The target was a lipocalin-like protein from Flavobacterium.

Target sequence: MMKKLIVLLSLVFMYSCSSDESQDGMSIDGGYNINAKINPPQWIQGTWIDSKGQIFEFTKSDITCNSYGNLYSAKGEVQYYIIQDEDPEITQTQTDDSYILQYKNSASSKRTYSFVKISDTEIESKGAFKGIYTKK

Starting nanobody, numbered sequentially rather than by an antibody scheme: QVQLQESGGGLVQPGGSLRLSCAASGFNISRYAMSWVRQAPGEGREWVSSIDAVGGLTFYAKSVKGRFTIARDNVKNTLYLLMDSLKSDDTAVYYCAKGGLLSPDNIDSWGQGTQVTVSS

Modelled complex:
Amino acid sequence: MMKKLIVLLSLVFMYSCSSDESQDGMSIDGGYNINAKINPPQWIQGTWIDSKGQIFEFTKSDITCNSYGNLYSAKGEVQYYIIQDEDPEITQTQTDDSYILQYKNSASSKRTYSFVKISDTEIESKGAFKGIYTKK
Amino acid sequence: QVQLQESGGGLVQPGGSLRLSCAASGFNISRYAMSWVRQAPGEGREWVSSIDAVGGLTFYAKSVKGRFTIARDNVKNTLYLLMDSLKSDDTAVYYCAKGGLLSPDNIDSWGQGTQVTVSS
Repeated sequence: MMKKLIVLLSLVFMYSCSSDESQDGMSIDGGYNINAKINPPQWIQGTWIDSKGQIFEFTKSDITCNSYGNLYSAKGEVQYYIIQDEDPEITQTQTDDSYILQYKNSASSKRTYSFVKISDTEIESKGAFKGIYTKK
Repeated sequence: QVQLQESGGGLVQPGGSLRLSCAASGFNISRYAMSWVRQAPGEGREWVSSIDAVGGLTFYAKSVKGRFTIARDNVKNTLYLLMDSLKSDDTAVYYCAKGGLLSPDNIDSWGQGTQVTVSS
């Protein structure tokens, strides 16, 4: 319970409370700087909602999606792989009107977030949680 | 109307195997992350495993990875936990949960639980 709960609480903490400046671009435990690897561009930062009530939230260091009451976090999933000693491979590509974040573990499990800017108020997700989202 | 009914628990010796099932009704499990959470006597709830809604990715607590397998059957609307190489530390009530991806804190609904006891 205690060790396992601590790991779960750490993941929950990272999802709900981790705007902590102590992760200021550098992790002491492994030299892995997840905040430097996940950097949504400024134009996508904020909260976006689709017609089904799914909610993307983009920060300078994470993508989260609330999908039917379940919170997904790119940073949280990458941290899951790190805790499992799976050395995740992260790629991030962006242009003026698109943003792609992909990560996979050493066992080749992969998640892709892919977004296209339609306008200042609309984006399309072509990857996970597909659909048209409007800025809140 | 969301209902989750677990079955398949029981008494098993160390090293044994069990298959837990969770029949879901009132929603399509294909639209939701689904999880197994367990609670040992005198302990808080511990997240065990999840399967996501999008790509079928599976996630496991470090203590069970390599021994447990989460799966679902969208046609039967049923979630499974295949447990191999069981240890005494796995003794707990196991709950099927709607939601709870990577955490016991984001659970929308859960079942009544099924007891798993690992004892010689």

All structures and binding outcomes described here were computed, and none was measured.

## Round 1: Gly100

Binder Gly100, in CDR3, had no steady target contact. Introduced into the starting design, p.Gly100Tyr produced a predicted loss in binding and was discarded. No reliable pose emerged; the loop may have needed glycine's small size or flexibility.

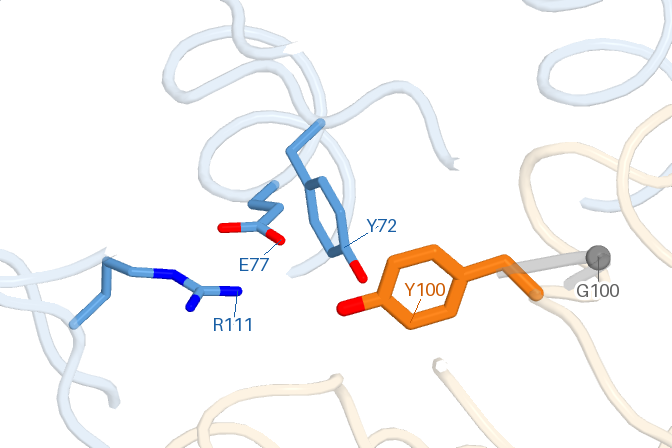
Close-up of p.Gly100Tyr, with the old residue gray, the new one orange, and target Tyr72, Glu77 and Arg111 blue. Each close-up shows one of several predicted models, with close polar atoms joined by dashes; a bond that most other predictions lack is treated as absent in the text.

## Round 2: Leu101

Binder Leu101 lay against target Tyr72. With p.Leu101Arg engineered in, the nanobody was predicted to be a looser partner, so leucine stayed. The new contacts were uncertain, but a charged side chain plausibly suited this aromatic surface less well.

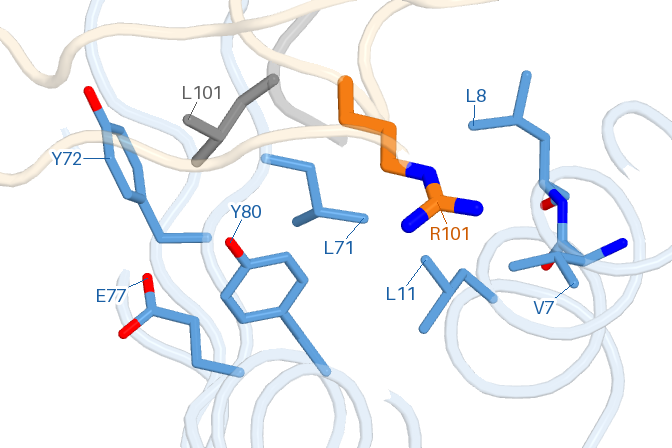
p.Leu101Arg, overlaid on the earlier pose, with target Leu71, Tyr72, Glu77 and Tyr80.

## Round 3: Ala33, Leu57, Leu102

The mutations p.Ala33Leu, p.Leu57Trp and p.Leu102Trp enlarged residues touching target Asn70, Ser109/Arg111 and Tyr80, respectively. Modeling suggested that the binder lost affinity, and all three were dropped. The variant could not be placed confidently; crowding was possible, though attributable to no single mutation.

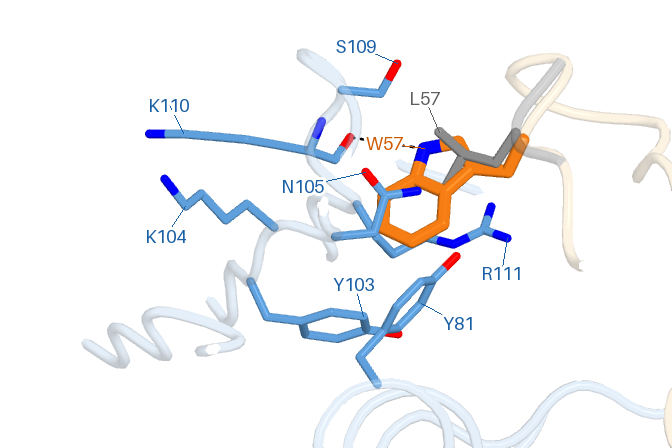
p.Leu57Trp with target Tyr81, Ser109, Lys110 and Arg111.

## Round 4: Ala53, Leu57, Phe59

In CDR2, Ala53 made a backbone hydrogen bond to target Tyr72, Leu57 touched target Ser109 and Arg111, and Phe59 met target Glu77 and Tyr80. Together, p.Ala53Ile, p.Leu57Tyr and p.Phe59Glu produced a computed loss in binding and were not kept. The pose was uncertain, leaving repulsion between the new glutamate and target Glu77 as one possible cause.

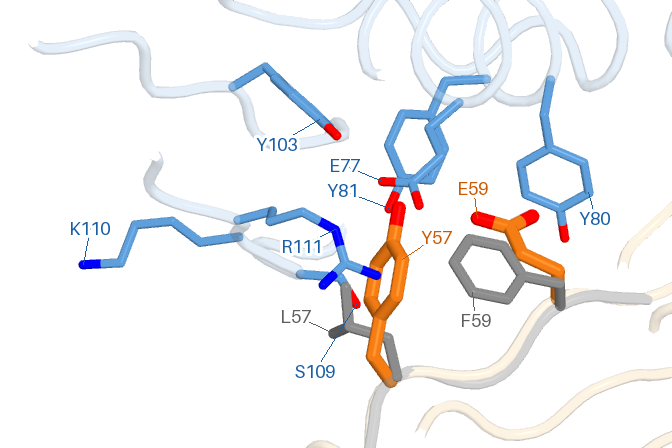
p.Leu57Tyr and p.Phe59Glu, overlaid on the earlier pose, with target Glu77, Tyr80, Ser109 and Arg111.

## Round 5: Ala53

Alone, p.Ala53Val altered the residue whose backbone bonded to target Tyr72. The resulting nanobody was a looser partner in the prediction, and alanine was retained. No dependable contacts were obtained, but a beta-branched side chain may have hindered that close backbone approach.

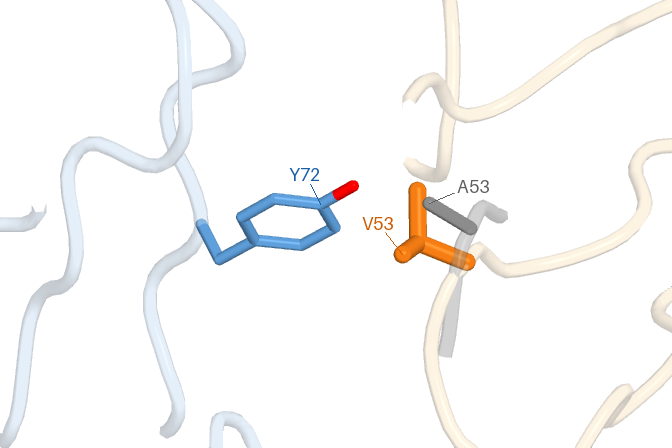
p.Ala53Val with target Tyr72.

## Round 6: Tyr32, Phe59, Asp105

Binder Tyr32 rested on target Tyr68, and binder Phe59 on target Glu77 and Tyr80, while Asp105 of CDR3 had no stable partner. Upon p.Tyr32Asn, p.Phe59Asn and p.Asp105Ile, modeled affinity fell, and the working design stood. The pose was unresolved; removing two aromatic rings may have cost packing.

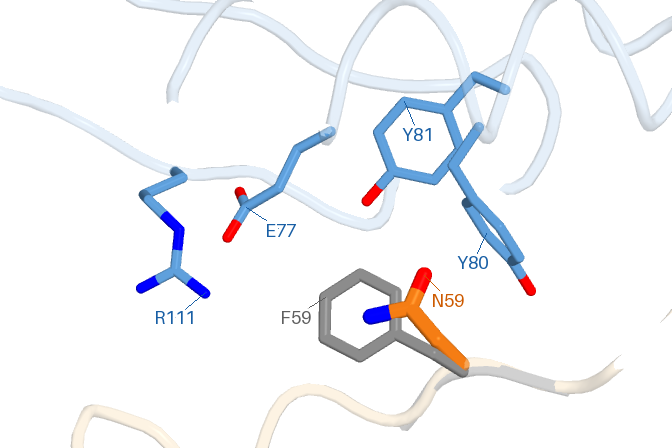
p.Phe59Asn, overlaid on the earlier pose, with target Glu77, Tyr80 and Tyr81.

## Round 7: Asp105

The mutation p.Asp105Ser removed a charge that made no lasting target contact. Introduced into the working design, it lowered predicted binding and was set aside. There was no trustworthy pose, and the contacts did not explain the loss.

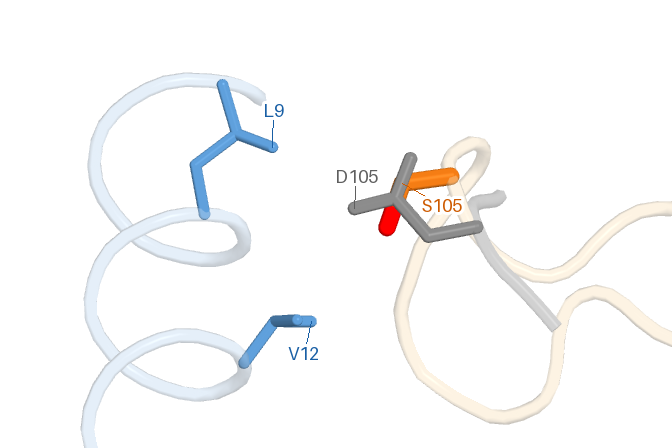
p.Asp105Ser with target Leu9 and Val12.

## Round 8: Leu57, Phe59, Asn106

Here p.Leu57Gln and p.Phe59Arg replaced residues lying against target Ser109/Arg111 and Glu77/Tyr80, while p.Asn106Leu changed one without steady contacts. The target was predicted to find this binder a looser partner, and it was dropped. Its placement was uncertain, but polar side chains may have substituted poorly for hydrophobic packing.

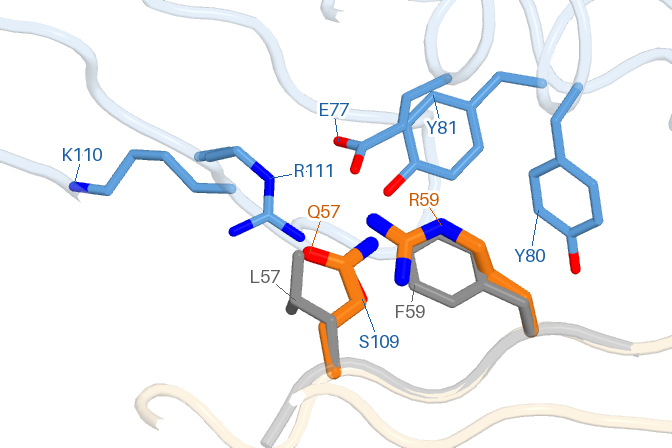
p.Phe59Arg and p.Leu57Gln, overlaid on the earlier pose, with target Glu77, Tyr80, Ser109 and Arg111.

## Round 9: Arg31, Leu101, Pro104

In the binder, Arg31 grazed target Tyr68, Leu101 touched target Tyr72, and Pro104 had no consistent contact. Modeling suggested lower affinity after p.Arg31Trp, p.Leu101Arg and p.Pro104Phe, and none was kept. The pose was unreliable; Arg101, already unfavorable alone, could have accounted for the loss.

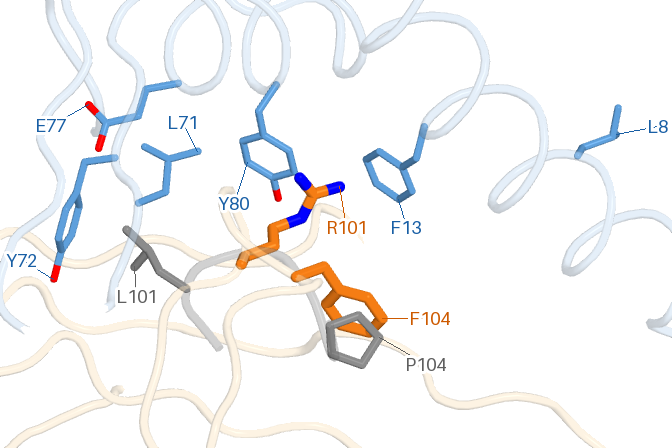
p.Leu101Arg and p.Pro104Phe with target Leu71, Tyr72, Glu77 and Tyr80.

## Round 10: Phe59, Pro104, Asp105

This round combined p.Phe59Leu, at the contact with target Glu77 and Tyr80, with p.Pro104Leu and p.Asp105Met, at positions lacking steady contacts. The set produced a predicted loss in binding and was discarded. Without a credible pose, lost packing could not be distinguished from an altered CDR3 shape.

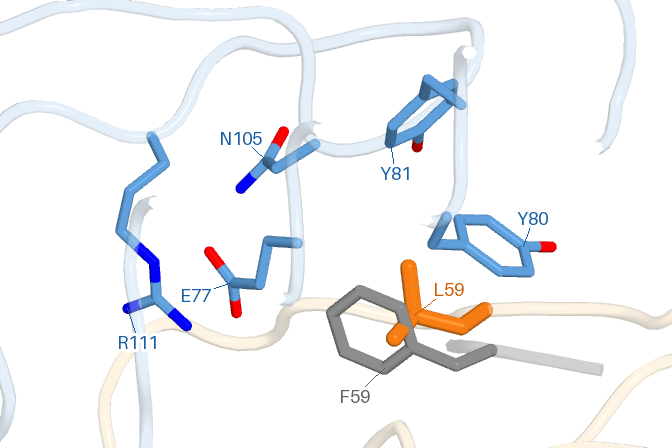
p.Phe59Leu with target Glu77, Tyr80, Tyr81 and Asn105.

## Round 11: Phe59

By itself, p.Phe59Leu removed the ring that lay against target Glu77 and Tyr80. The nanobody became a looser partner in the model, so phenylalanine remained. Although the new contacts were undetermined, hydrophobicity alone seemed insufficient, perhaps because a flat ring fitted target Tyr80 better.

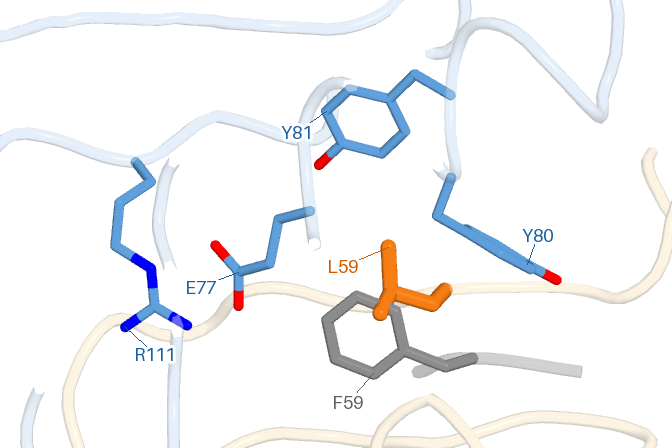
p.Phe59Leu with target Glu77, Tyr80, Tyr81 and Arg111.

## Round 12: Asp52, Leu101, Asn106

Binder Asp52 formed a salt bridge with target Arg111 and, like binder Leu101, touched target Tyr72; binder Asn106 had no regular partner. Upon p.Asp52Glu, p.Leu101Pro and p.Asn106Thr, computed affinity dropped, and the variant was rejected. Its pose was uncertain. The longer acid may have misaligned the salt bridge, or proline may have distorted CDR3.

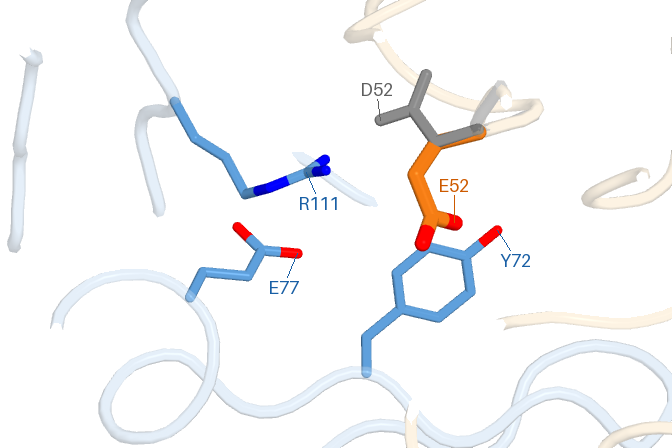
p.Asp52Glu, overlaid on the earlier pose, with target Tyr72, Glu77 and Arg111.

## Round 13: Tyr32, Gly99, Leu101

The mutations p.Tyr32Ile, p.Gly99Ile and p.Leu101Val replaced residues that respectively touched target Tyr68, brushed target Asn70 and lay on target Tyr72. They reduced predicted binding and were not carried forward. No convincing pose was found; three beta-branched residues may have strained the loops.

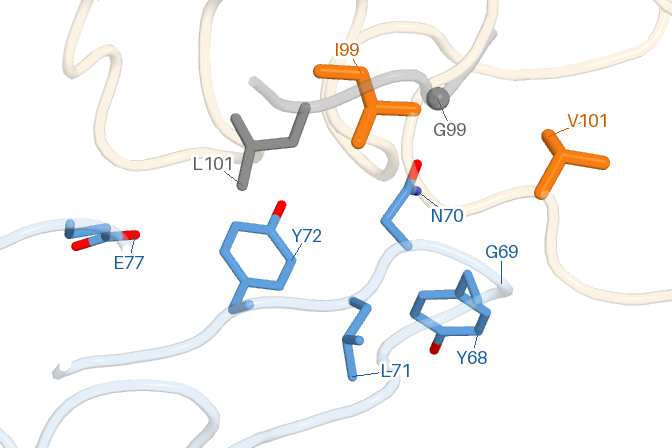
p.Leu101Val and p.Gly99Ile, overlaid on the earlier pose, with target Tyr68, Asn70 and Tyr72.

## Round 14: Ala53, Leu102, Asn106

Binder Ala53 bonded through its backbone to target Tyr72, binder Leu102 met target Tyr80, and binder Asn106 lacked a steady contact. With p.Ala53Ser, p.Leu102Phe and p.Asn106Thr, the nanobody was expected to be a looser partner, and the working design was unchanged. The complex was too uncertain to show which mutation was responsible.

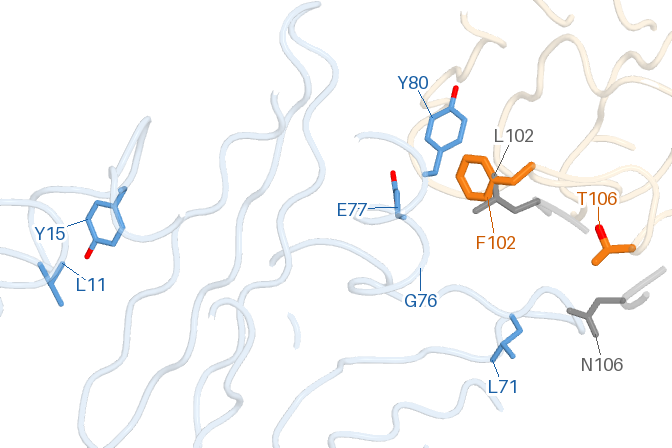
p.Leu102Phe and p.Asn106Thr with target Leu71, Gly76, Glu77 and Tyr80.

## Round 15: Leu102, Pro104, Asn106

Of the residues changed by p.Leu102Gly, p.Pro104Leu and p.Asn106Thr, only Leu102 had a steady contact, with target Tyr80. Modeling indicated that the binder lost affinity, and the set was dropped. The pose was again unreliable, though losing leucine's packing plausibly contributed.

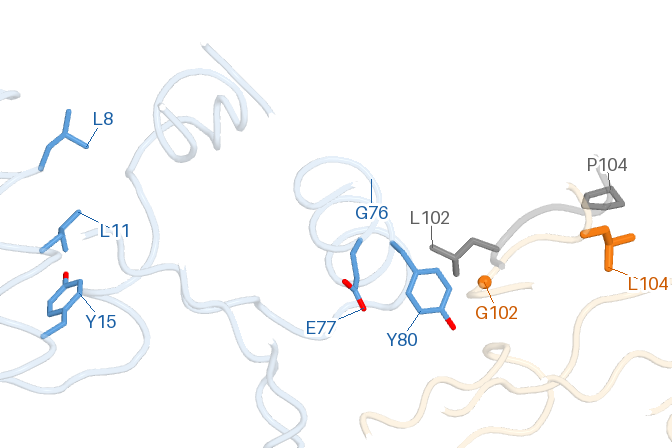
p.Leu102Gly and p.Pro104Leu with target Gly76, Glu77 and Tyr80.

## Round 16: Arg31, Ala53, Val54

In the binder, Arg31 only skimmed target Tyr68, Ala53 made its backbone bond to target Tyr72, and Val54 touched the target loop residues Ala128 and Phe129. Introduced together, p.Arg31Ile, p.Ala53Ser and p.Val54Trp produced a large predicted gain in binding, and this variant became the working design.

Trp54 kept valine's contacts and reached Tyr72, Arg111 and Tyr113 on the target's strands, adding a backbone hydrogen bond to Arg111. Ser53 preserved the backbone bond, while its hydroxyl bonded to target Asn70 and Tyr72. Binder Ile31 and the unchanged Ala33 each gained a backbone hydrogen bond to target Asn70.

The broad indole probably covered surface that valine could not reach, and serine offered a polar group with little bulk. No mutation was isolated, however, and Ser53 had also been part of the unfavorable set in round 14.

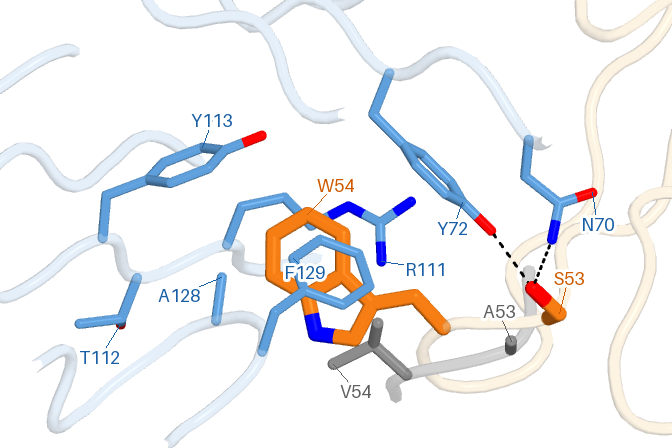
p.Val54Trp and p.Ala53Ser with target Asn70, Tyr72, Arg111, Tyr113, Ala128 and Phe129.

## Round 17: Gly55

Binder Gly55, in CDR2, had no persistent target contact. With p.Gly55Gln engineered in, the nanobody was predicted to be a tighter partner, and the mutation was kept.

Gln55 formed hydrogen bonds to the backbone of target Lys110 and to target Arg111. Two backbone bonds were lost, from binder Ser53 to target Tyr72 and from binder Trp54 to target Arg111. Glutamine's amide, which can both donate and accept hydrogen bonds, apparently suited this strand well enough to outweigh those losses.

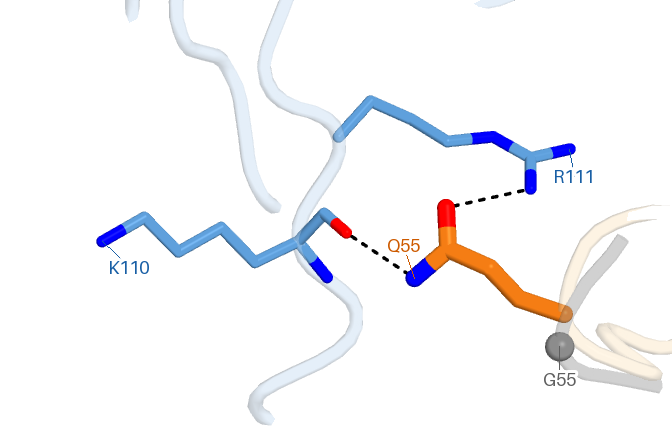
p.Gly55Gln with target Lys110 and Arg111, the previous binder overlaid on the new pose.

## Final design

The best design carried p.Arg31Ile, p.Ala53Ser, p.Val54Trp and p.Gly55Gln. It was predicted to bind far better than the starting nanobody, with a confidently modeled interface.

Final sequence: QVQLQESGGGLVQPGGSLRLSCAASGFNISIYAMSWVRQAPGEGREWVSSIDSWQGLTFYAKSVKGRFTIARDNVKNTLYLLMDSLKSDDTAVYYCAKGGLLSPDNIDSWGQGTQVTVSS

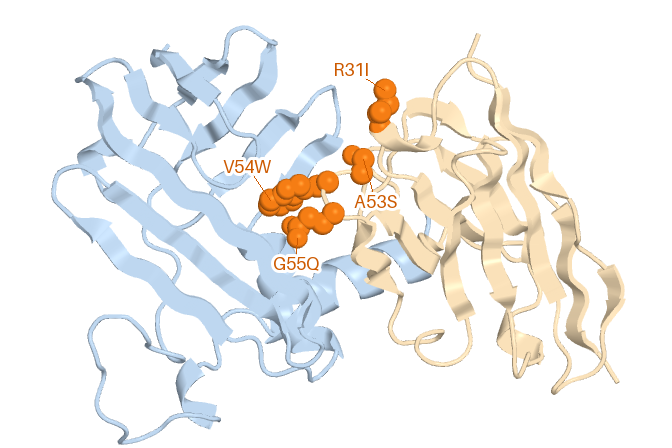
The final complex, with the target pale blue, the binder pale orange and the mutated side chains as orange spheres.

## What the predictions favored

The predictions favored a CDR2 fitted around target Tyr72 and Arg111. It offered aspartate at 52 for a salt bridge, a small hydrogen-bonding serine at 53, a large aromatic at 54, a long neutral amide at 55 and leucine at 57. Of the four retained mutations, only Gln55 showed its benefit separately.

Around this center, the favored binder kept an aromatic ring at 59 and leucine at 102 against Tyr80 of the target helix, and leucine at 101 against target Tyr72. Backbone hydrogen bonds joined binder positions 31 and 33 to target Asn70, and binder Tyr60 to target Tyr80 and Gln84. Framework Lys62 and Lys65, never varied, formed salt bridges with target Asp85 and Glu86.

Single mutations argued against valine at binder position 53, leucine at 59, tyrosine at 100, arginine at 101 and serine at 105; other substitutions were disfavored only in combination. Every variant that altered Phe59 or CDR3 had weaker predicted binding, even where the original residue lacked a steady contact, so the predictions favored leaving both intact.